Changing a minibinder against phosphinothricin acetyltransferase

The target is a bacterial phosphinothricin acetyltransferase: MPAPLIRPATVSDFPAIAALTNHFIANTTIHFGTTPVTADELTAAWLQSRDTYPQLVAELDGRFAGFAKAYRWREREAYAKTAEVGIYILLDLHRRGVGRALYSALLDDCRTRGFHTAIGGIALPNEPSIRLHEKLGFTHIGTFRECGYKHGAWRDVAFYQMMLG

The starting minibinder is: MSKLLLKEAETTSGKYELFVFKVTDGDKIYYLLKIIDLTGSEYDAEKYEFETEEDALAEFKRKKEELEKE

Predicted starting complex, target first:
């Protein structure tokens, strides 16, 4: 089995990150974006935020396999030490532990940067993401019914929380 | 810094997740055993560093055997 590599994102990753993001925008309900994004837009956003919020990439066999990122949960300063977190993977890597390794590396980085807690929102249905959050020890906080609208239907969002210390 | 995942396992009980990474940090290379304790209410990842892959894998095996008893 090829050994996955986990590393910080670089500028050269953003074409692949954009392609994966756009795949989820177009073909699933698990990303609430409705309009394609460009690599340049994602790069610019990352450059503005990377000193505060980590973004990591996984490679498999030297090829891009997915990414995990943290971002601002809410704007008010009182929330500054709360990170929202997410993970997107090209292939089902749960059997190989890549998702757990990548996401826990993101949580390590968030803790090192001083975040007190991490919050993940999961648009339903998404059983693989639920299993990943539960396997890493996130606590289910609750599910907002029909709080997102995409592809002509209302979508539930489950929220999970991890205390980082 | 980059982390190459050399080995991973979950204990049979599901209480622990173990990883061994080869870590490259500039000119430094070391091996990291990371153990996530899933039994608590907070993120709990213990980390042990080794100069060689052999030592990291030996400790991985020993810790996994110990934790399987829980």
């Amino acid at each position: 089995m090829p050994a996955p590599l986990i590393r910080p994102a670089t500028v050269s990753d953003f074409p692949a990150i954009a392609a994966l993001t756009n795949h989820f925008i177009a073909n699933t309900t698990i990303h609430f974006g409705t309009t394609p994004v460009t690599a340049d837009e994602l790069t610019a956003a990352w450059l503005q935020s990377r000193d505060t919020y980590p973004q990591l990439v996984a490679e498999l066999d030297g090829r891009f396999a997915g990414f995990a990122k943290a971002y601002r949960w809410r704007e008010r300063e009182a929330y500054a030490k709360t990170a929202e977190v997410g993970i997107y993977i090209l292939l089902d890597l749960h059997r190989r532990g890549v998702g757990r390794a990548l996401y826990s590396a993101l949580l390590d980085d968030c803790r090192t940067r001083g975040f007190h807690t991490a919050i993940g929102g999961i648009a339903l249905p998404n059983e693989p993401s639920i299993r990943l959050h539960e396997k890493l020890g996130f606590t289910h906080i609750g599910t907002f019914r029909e709080c997102g609208y995409k592809h002509g239907a209302w979508r539930d969002v489950a929220f999970y929380q991890m205390m980082l210390g | 810094m980059s982390k190459l995942l050399l080995k991973e396992a979950e204990t049979t009980s599901g209480k622990y997740e173990l990883f061994v990474f080869k870590v490259t940090d500039g000119d430094k290379i070391y091996y990291l055993l990371k153990i996530i304790d899933l039994t608590g209410s907070e993120y709990d990842a213990e980390k042990y560093e080794f100069e060689t892959e052999e030592d990291a894998l030996a400790e991985f095996k020993r810790k996994k055997e110990e934790l399987e008893k829980e």

Every structure and binding effect described here is predicted by computation, not measured.

Mutant 1. Problem: What happens when the binder changes Lys3 to Leu, Glu17 to Asp and Tyr43 to Phe? Solution: The mutant outperforms the starting design in silico and becomes the baseline. Without a hydroxyl, this loop's ring loses hydrogen bonds to target Ser104 and Asp108 but still rests against target Leu107, Met162 and Leu164, a hydrophobic patch that plausibly suits it. Leu3 keeps its backbone hydrogen bond to target Ile6, and Asp17 its salt bridge to target Arg100. No single change can take the credit.

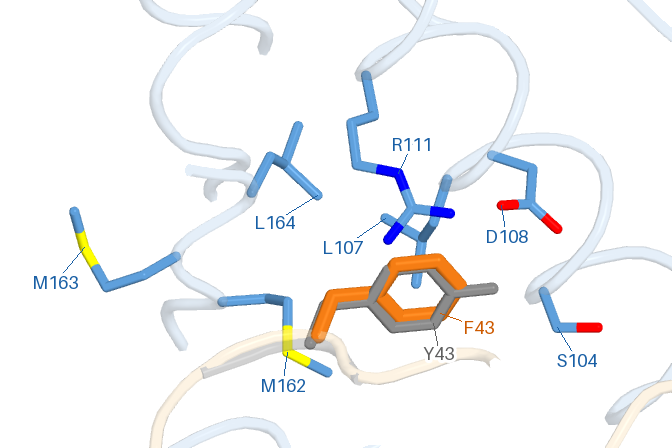
Tyr43 to Phe near target Leu107, Asp108, Met162 and Leu164, with the old side chain gray, the new one orange and target residues blue. These views use one predicted model apiece and draw its polar contacts as dashes; the discussion ignores those that don't recur across predictions.

Mutant 2. Problem: How does changing Phe19 to Gln and Phe21 to Thr, in the binder's second strand, turn out? Solution: By the model, binding becomes far less likely. Both rings lay against target Ala101, and Phe19 also against target Arg100. Gln19 still meets the alanine and hydrogen-bonds to target Ser104, while Thr21 makes no lasting contact. One polar bond probably cannot replace the lost aromatic surface.

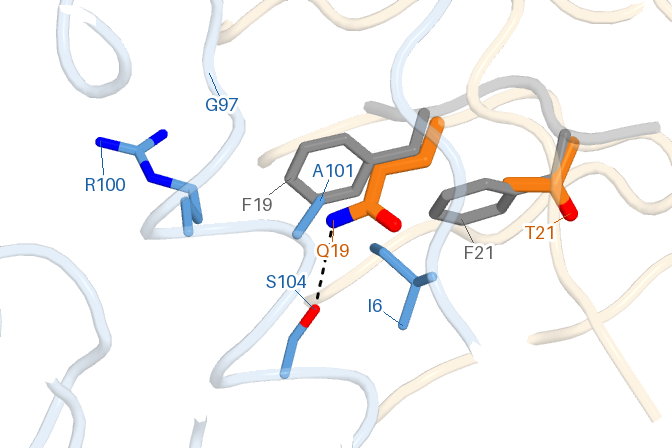
Phe19 to Gln and Phe21 to Thr, beside target Arg100, Ala101 and Ser104.

Mutant 3. Problem: What follows from changing Leu38 to Val and Ser41 to Gly in a binder loop? Solution: This mutant outperforms the baseline in silico, and both changes carry forward. Val38 touches target Lys135 and Leu136, as leucine did. Where serine only grazed target Met163, Gly41 forms backbone hydrogen bonds with target Gly137 and Met163. Glycine's freedom to bend may let the loop settle, although valine could contribute too.

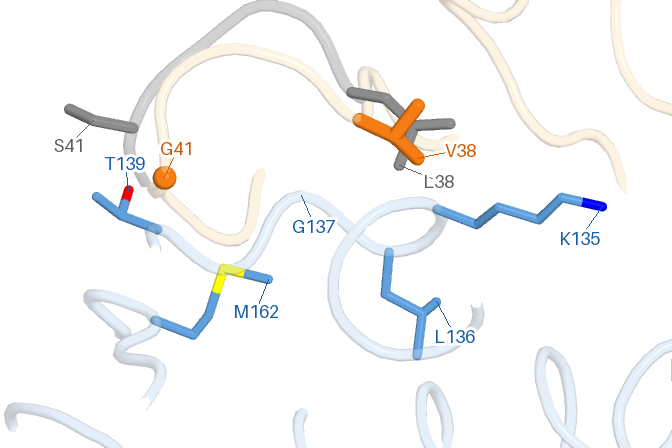
Leu38 to Val and Ser41 to Gly, near target Lys135, Leu136 and Gly137.

Mutant 4. Problem: How does the binder fare with Leu4 to Lys, Asp17 to His and Phe19 to Ile? Solution: It underperforms the baseline in silico. Lys4 keeps contact with target Ala3 but loses target Leu5. His17 touches target Arg100 without the salt bridge, and Ile19 only brushes the target helix that the ring covered. Any of these losses could matter.

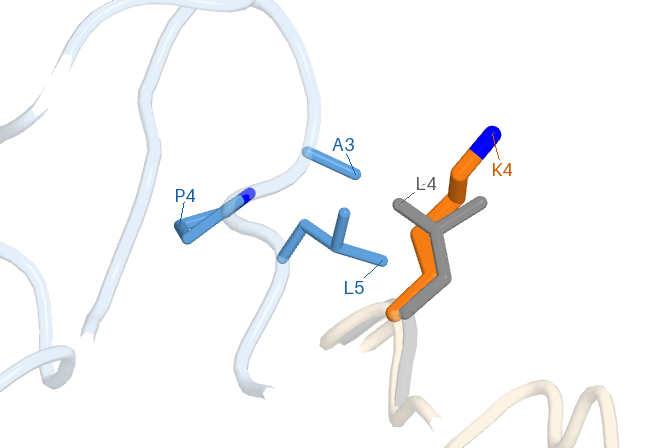
Leu4 to Lys, with target Ala3, Pro4 and Leu5.

Mutant 5. Problem: What is the effect of changing binder Glu8 to Asp and Phe43 to Leu? Solution: The mutant is much less likely to bind, by the model. Asp8 still pairs with target Arg100 but loses target Arg96 and Gly97. Leu43 retains only target Leu164 from the ring's broad footprint, and the backbone hydrogen bonds of binder residues 41 and 43 disappear. Hydrophobicity alone seems insufficient to hold this loop in place.

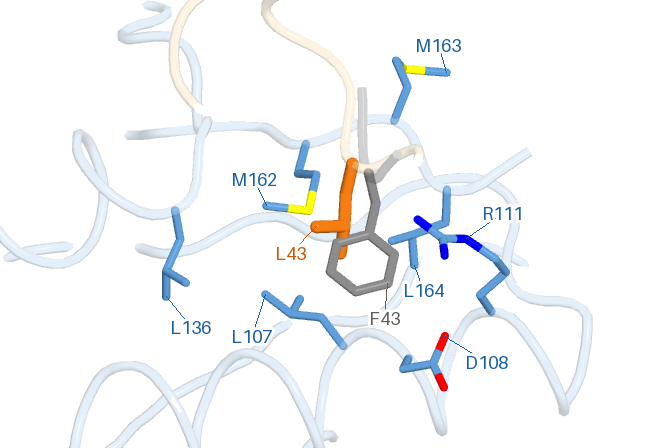
Phe43 to Leu, among target Leu107, Asp108, Met162 and Leu164.

Mutant 6. Problem: What if the binder changes Leu5 to Gly, Glu8 to Asp and Phe19 to Val? Solution: It underperforms badly in silico. The model cannot place it reliably, so its new contacts are unknown. The original side chains touched target Pro4, Arg96, Gly97, Arg100 and Ala101. Shrinking all three may remove too much support, and glycine may also loosen the binder's first strand.

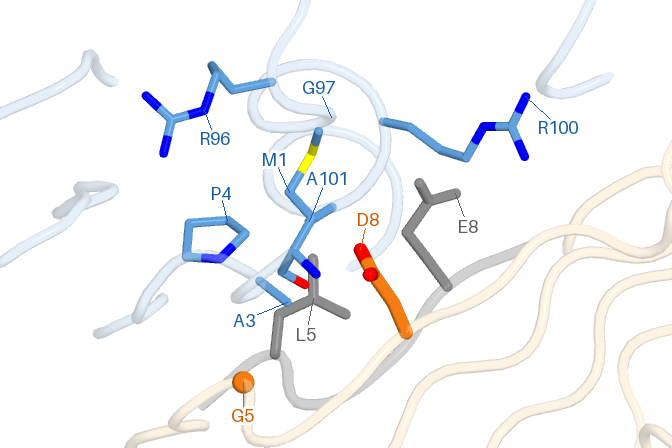
Leu5 to Gly and Glu8 to Asp, with target Pro4, Arg96, Gly97 and Arg100.

Mutant 7. Problem: Where do Glu10 to Lys, Ile36 to Ala and Phe43 to Tyr leave the binder? Solution: It runs about level in silico, and the baseline stands. Lys10 gives up salt bridges to target Arg100 and Lys135, bringing a like charge near the former while hydrogen-bonding to the latter's backbone. Ala36 loses a marginal contact with target Ser104. Tyr43 covers much the same patch as phenylalanine and hydrogen-bonds to target Asp108, suggesting that either ring fits.

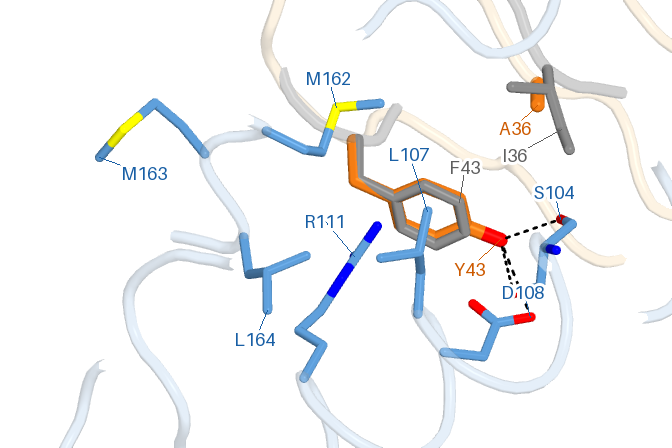
Phe43 to Tyr and Ile36 to Ala, near target Ser104, Leu107 and Asp108.

Mutant 8. Problem: What comes of changing binder Ser2 to Asp, Val38 to Thr and Phe43 to Arg? Solution: Binding is far less likely, by the model. Arg43 leaves target Leu107 and Met162 for the end of the target chain, hydrogen-bonding to Gly165, and binder Gly41 loses both backbone bonds. Thr38 loses target Leu136, and Asp2 merely skims target Arg7 and its neighbors. A charged side chain is probably a poor substitute for the ring on the hydrophobic patch.

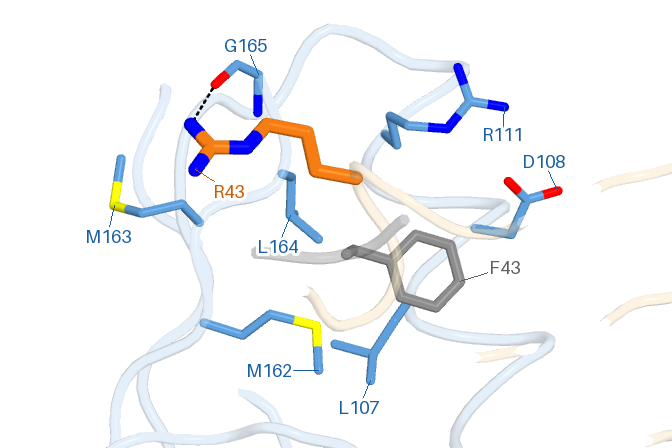
Phe43 to Arg, with target Leu107, Met162, Leu164 and Gly165.

Mutant 9. Problem: How does the binder respond to Glu10 to Asp and Lys47 to Arg, which both preserve charge? Solution: The mutant underperforms in silico. The shorter Asp10 keeps its salt bridge to target Lys135 but no longer reaches target Arg100. Arg47 pairs with target Asp108, as lysine did. Since mutant 7 also lost the bridge to the arginine and held level, the contacts do not clearly explain the drop.

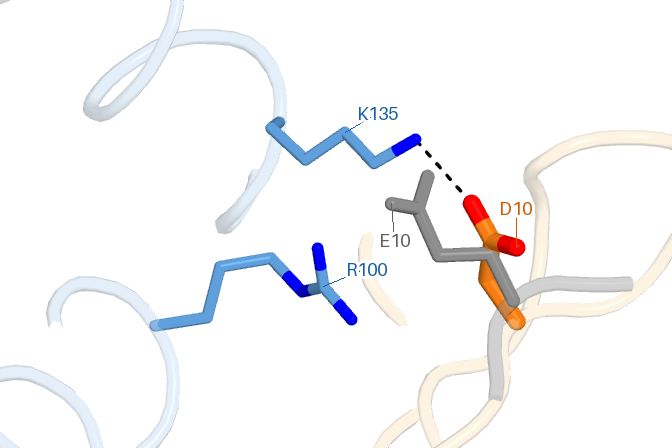
Glu10 to Asp, beside target Arg100 and Lys135.

Mutant 10. Problem: What do Glu8 to Asp and Phe19 to Leu do to the binder? Solution: They make it less likely to bind, by the model. Asp8 keeps the salt bridge to target Arg100 but gives up target Arg96 and Gly97. Leu19 loses target Arg100 and Ala101, making only a glancing contact with target Ser104. Similar chemistry with less reach appears to cover this helix less well.

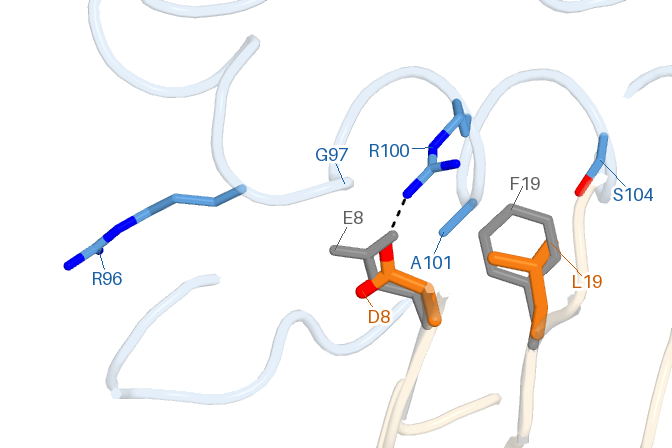
Glu8 to Asp and Phe19 to Leu, with target Arg96, Gly97, Arg100 and Ala101.

Mutant 11. Problem: What results from changing binder Met1 to Arg and Glu10 to Gln? Solution: The mutant roughly matches the baseline in silico and is not kept. Residue 1 hardly meets the target in either form. Neutral Gln10 loses the salt bridges to target Arg100 and Lys135, so these look dispensable, perhaps because binder Glu8 and Asp17 also pair with that arginine.

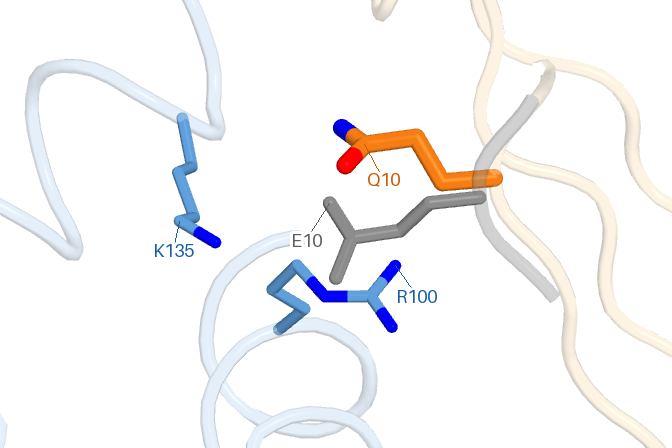
Glu10 to Gln, beside target Arg100 and Lys135.

Mutant 12. Problem: How do Ser2 to Lys and Val38 to Thr affect the binder? Solution: By the model, it is about as likely to bind, and the baseline stays. Lys2 touches target Arg7, as serine did. Thr38, similar in shape to valine but polar, has only faint contact with target Lys135 and Leu136. This tolerance suggests that threonine was not the main trouble in mutant 8.

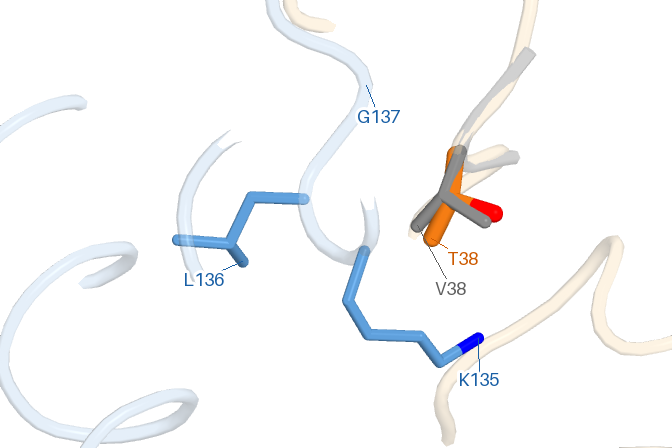
Val38 to Thr, near target Lys135, Leu136 and Gly137.

Mutant 13. Problem: What happens with binder Leu5 to Arg, Glu8 to Gln and Glu42 to Gln? Solution: The mutant underperforms by a wide margin in silico. No trustworthy arrangement emerges, leaving only the old contacts to reason from. Leu5 lay against target Pro4, Glu8 paired with target Arg100, and Glu42 touched target Met163. Adding positive charge while removing negative charge may be unfavorable near the target's arginines.

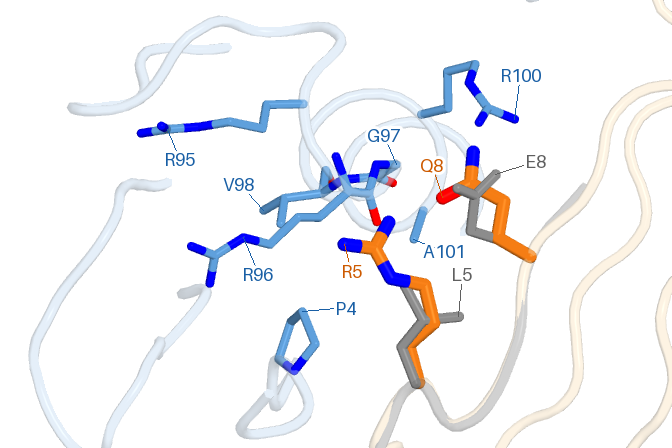
Leu5 to Arg and Glu8 to Gln, laid onto the baseline's pose near target Pro4, Arg96 and Arg100.

Mutant 14. Problem: What does changing Tyr31 to Phe and Lys34 to Ser, in the binder's third strand, do? Solution: Performance in silico is about unchanged, so the baseline remains. Neither residue at 31 holds a contact with the target. Ser34 loses lysine's hydrogen bond to target Ser104 and salt bridge to target Asp108. Exposed polar contacts compete with water, which may explain the small effect.

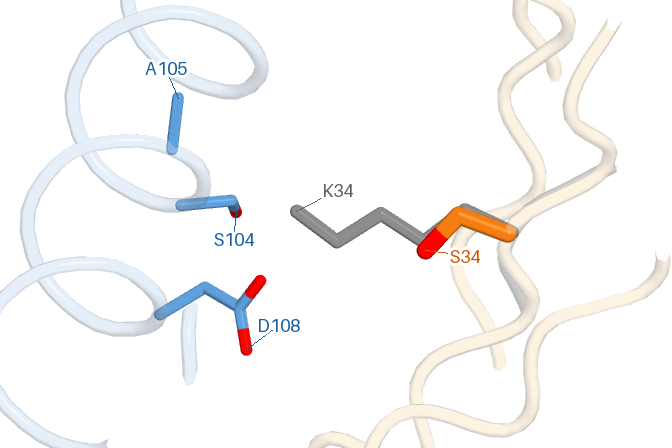
Lys34 to Ser, opposite target Ser104, Ala105 and Asp108.

Mutant 15. Problem: How does the binder do with Glu8 to Met, Glu10 to Asp and Phe19 to Pro? Solution: The model finds it much less likely to bind. Met8 touches target Arg100 and Ala101 but cannot form a salt bridge, Asp10 pairs only with target Lys135, and Pro19 loses hold of the target. Proline lacks a backbone amide hydrogen, so it may also disrupt the binder's sheet.

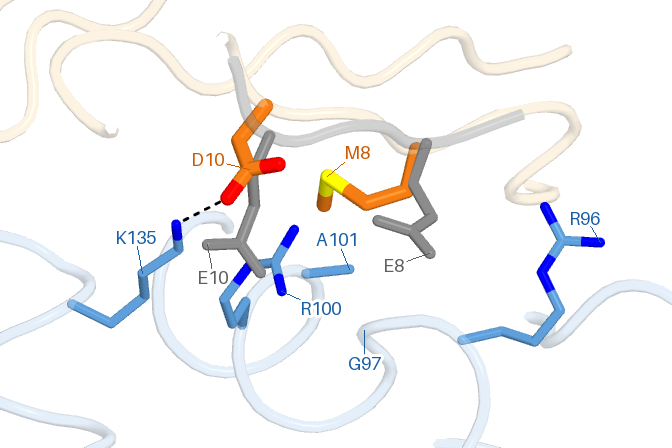
Glu8 to Met and Glu10 to Asp, with target Arg100, Ala101 and Lys135.

Mutant 16. Problem: What follows from changing binder Leu5 to Met, Glu42 to Thr and Ala45 to Ile? Solution: The mutant outperforms the baseline in silico and replaces it. Met5 preserves the packing and backbone hydrogen bond with target Pro4, and Thr42 still touches target Met163. Ile45 lightly meets target Asp108 and Arg111, while binder Phe21 loses target Ala101. These small shifts leave the gain unexplained.

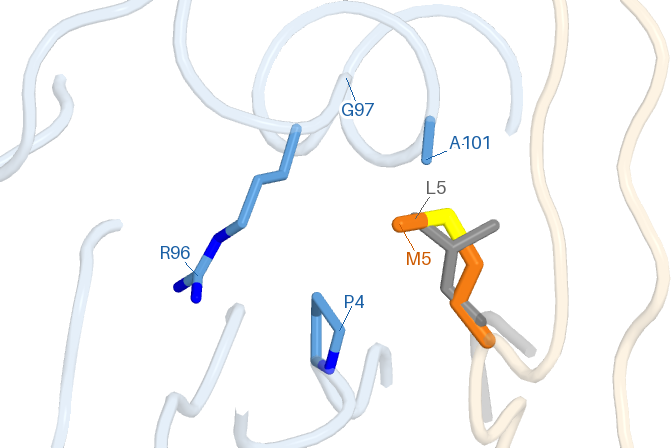
Leu5 to Met, near target Pro4, Arg96, Gly97 and Ala101.

Mutant 16 is the best design overall, combining its changes with those of mutants 1 and 3. It far outperforms the starting design in silico, and its interface is predicted with confidence.

The final sequence is: MSLLMLKEAETTSGKYDLFVFKVTDGDKIYYLLKIIDVTGGTFDIEKYEFETEEDALAEFKRKKEELEKE

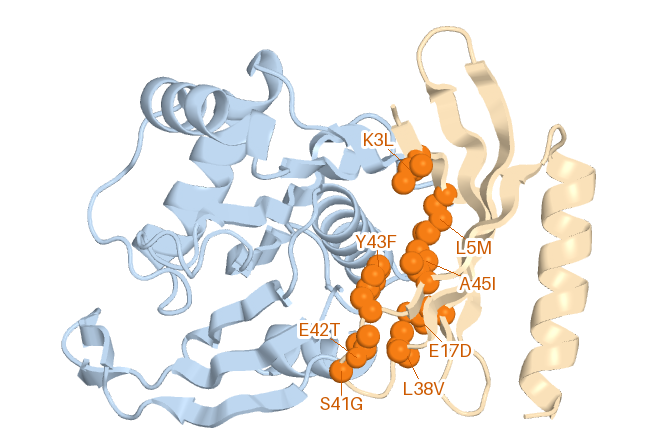
The final complex, with the target pale blue, the binder pale orange and side chains that differ from the start as orange spheres.

For this target, the predictions favor two aromatic anchors: Phe or Tyr at binder position 43, against target Leu107, Met162 and Leu164, and Phe at binder position 19, against target Arg100 and Ala101. They also favor backbone hydrogen bonds, from binder residues 3 and 5 to target Ile6 and Pro4, and from the loop holding binder Gly41 to target Gly137 and Met163. Leu or Met suits binder position 5, and acidic residues at binder positions 8 and 17 complement target Arg100, with the longer Glu preferred at 8.

The salt bridges of binder Glu10 and Lys34 appear optional. The predictions argue against replacing either aromatic anchor with a nonaromatic residue, putting Gly or Arg at binder position 5, and shortening or neutralizing binder Glu8. Because every mutant combines several changes, these preferences are inferred from patterns across mutants.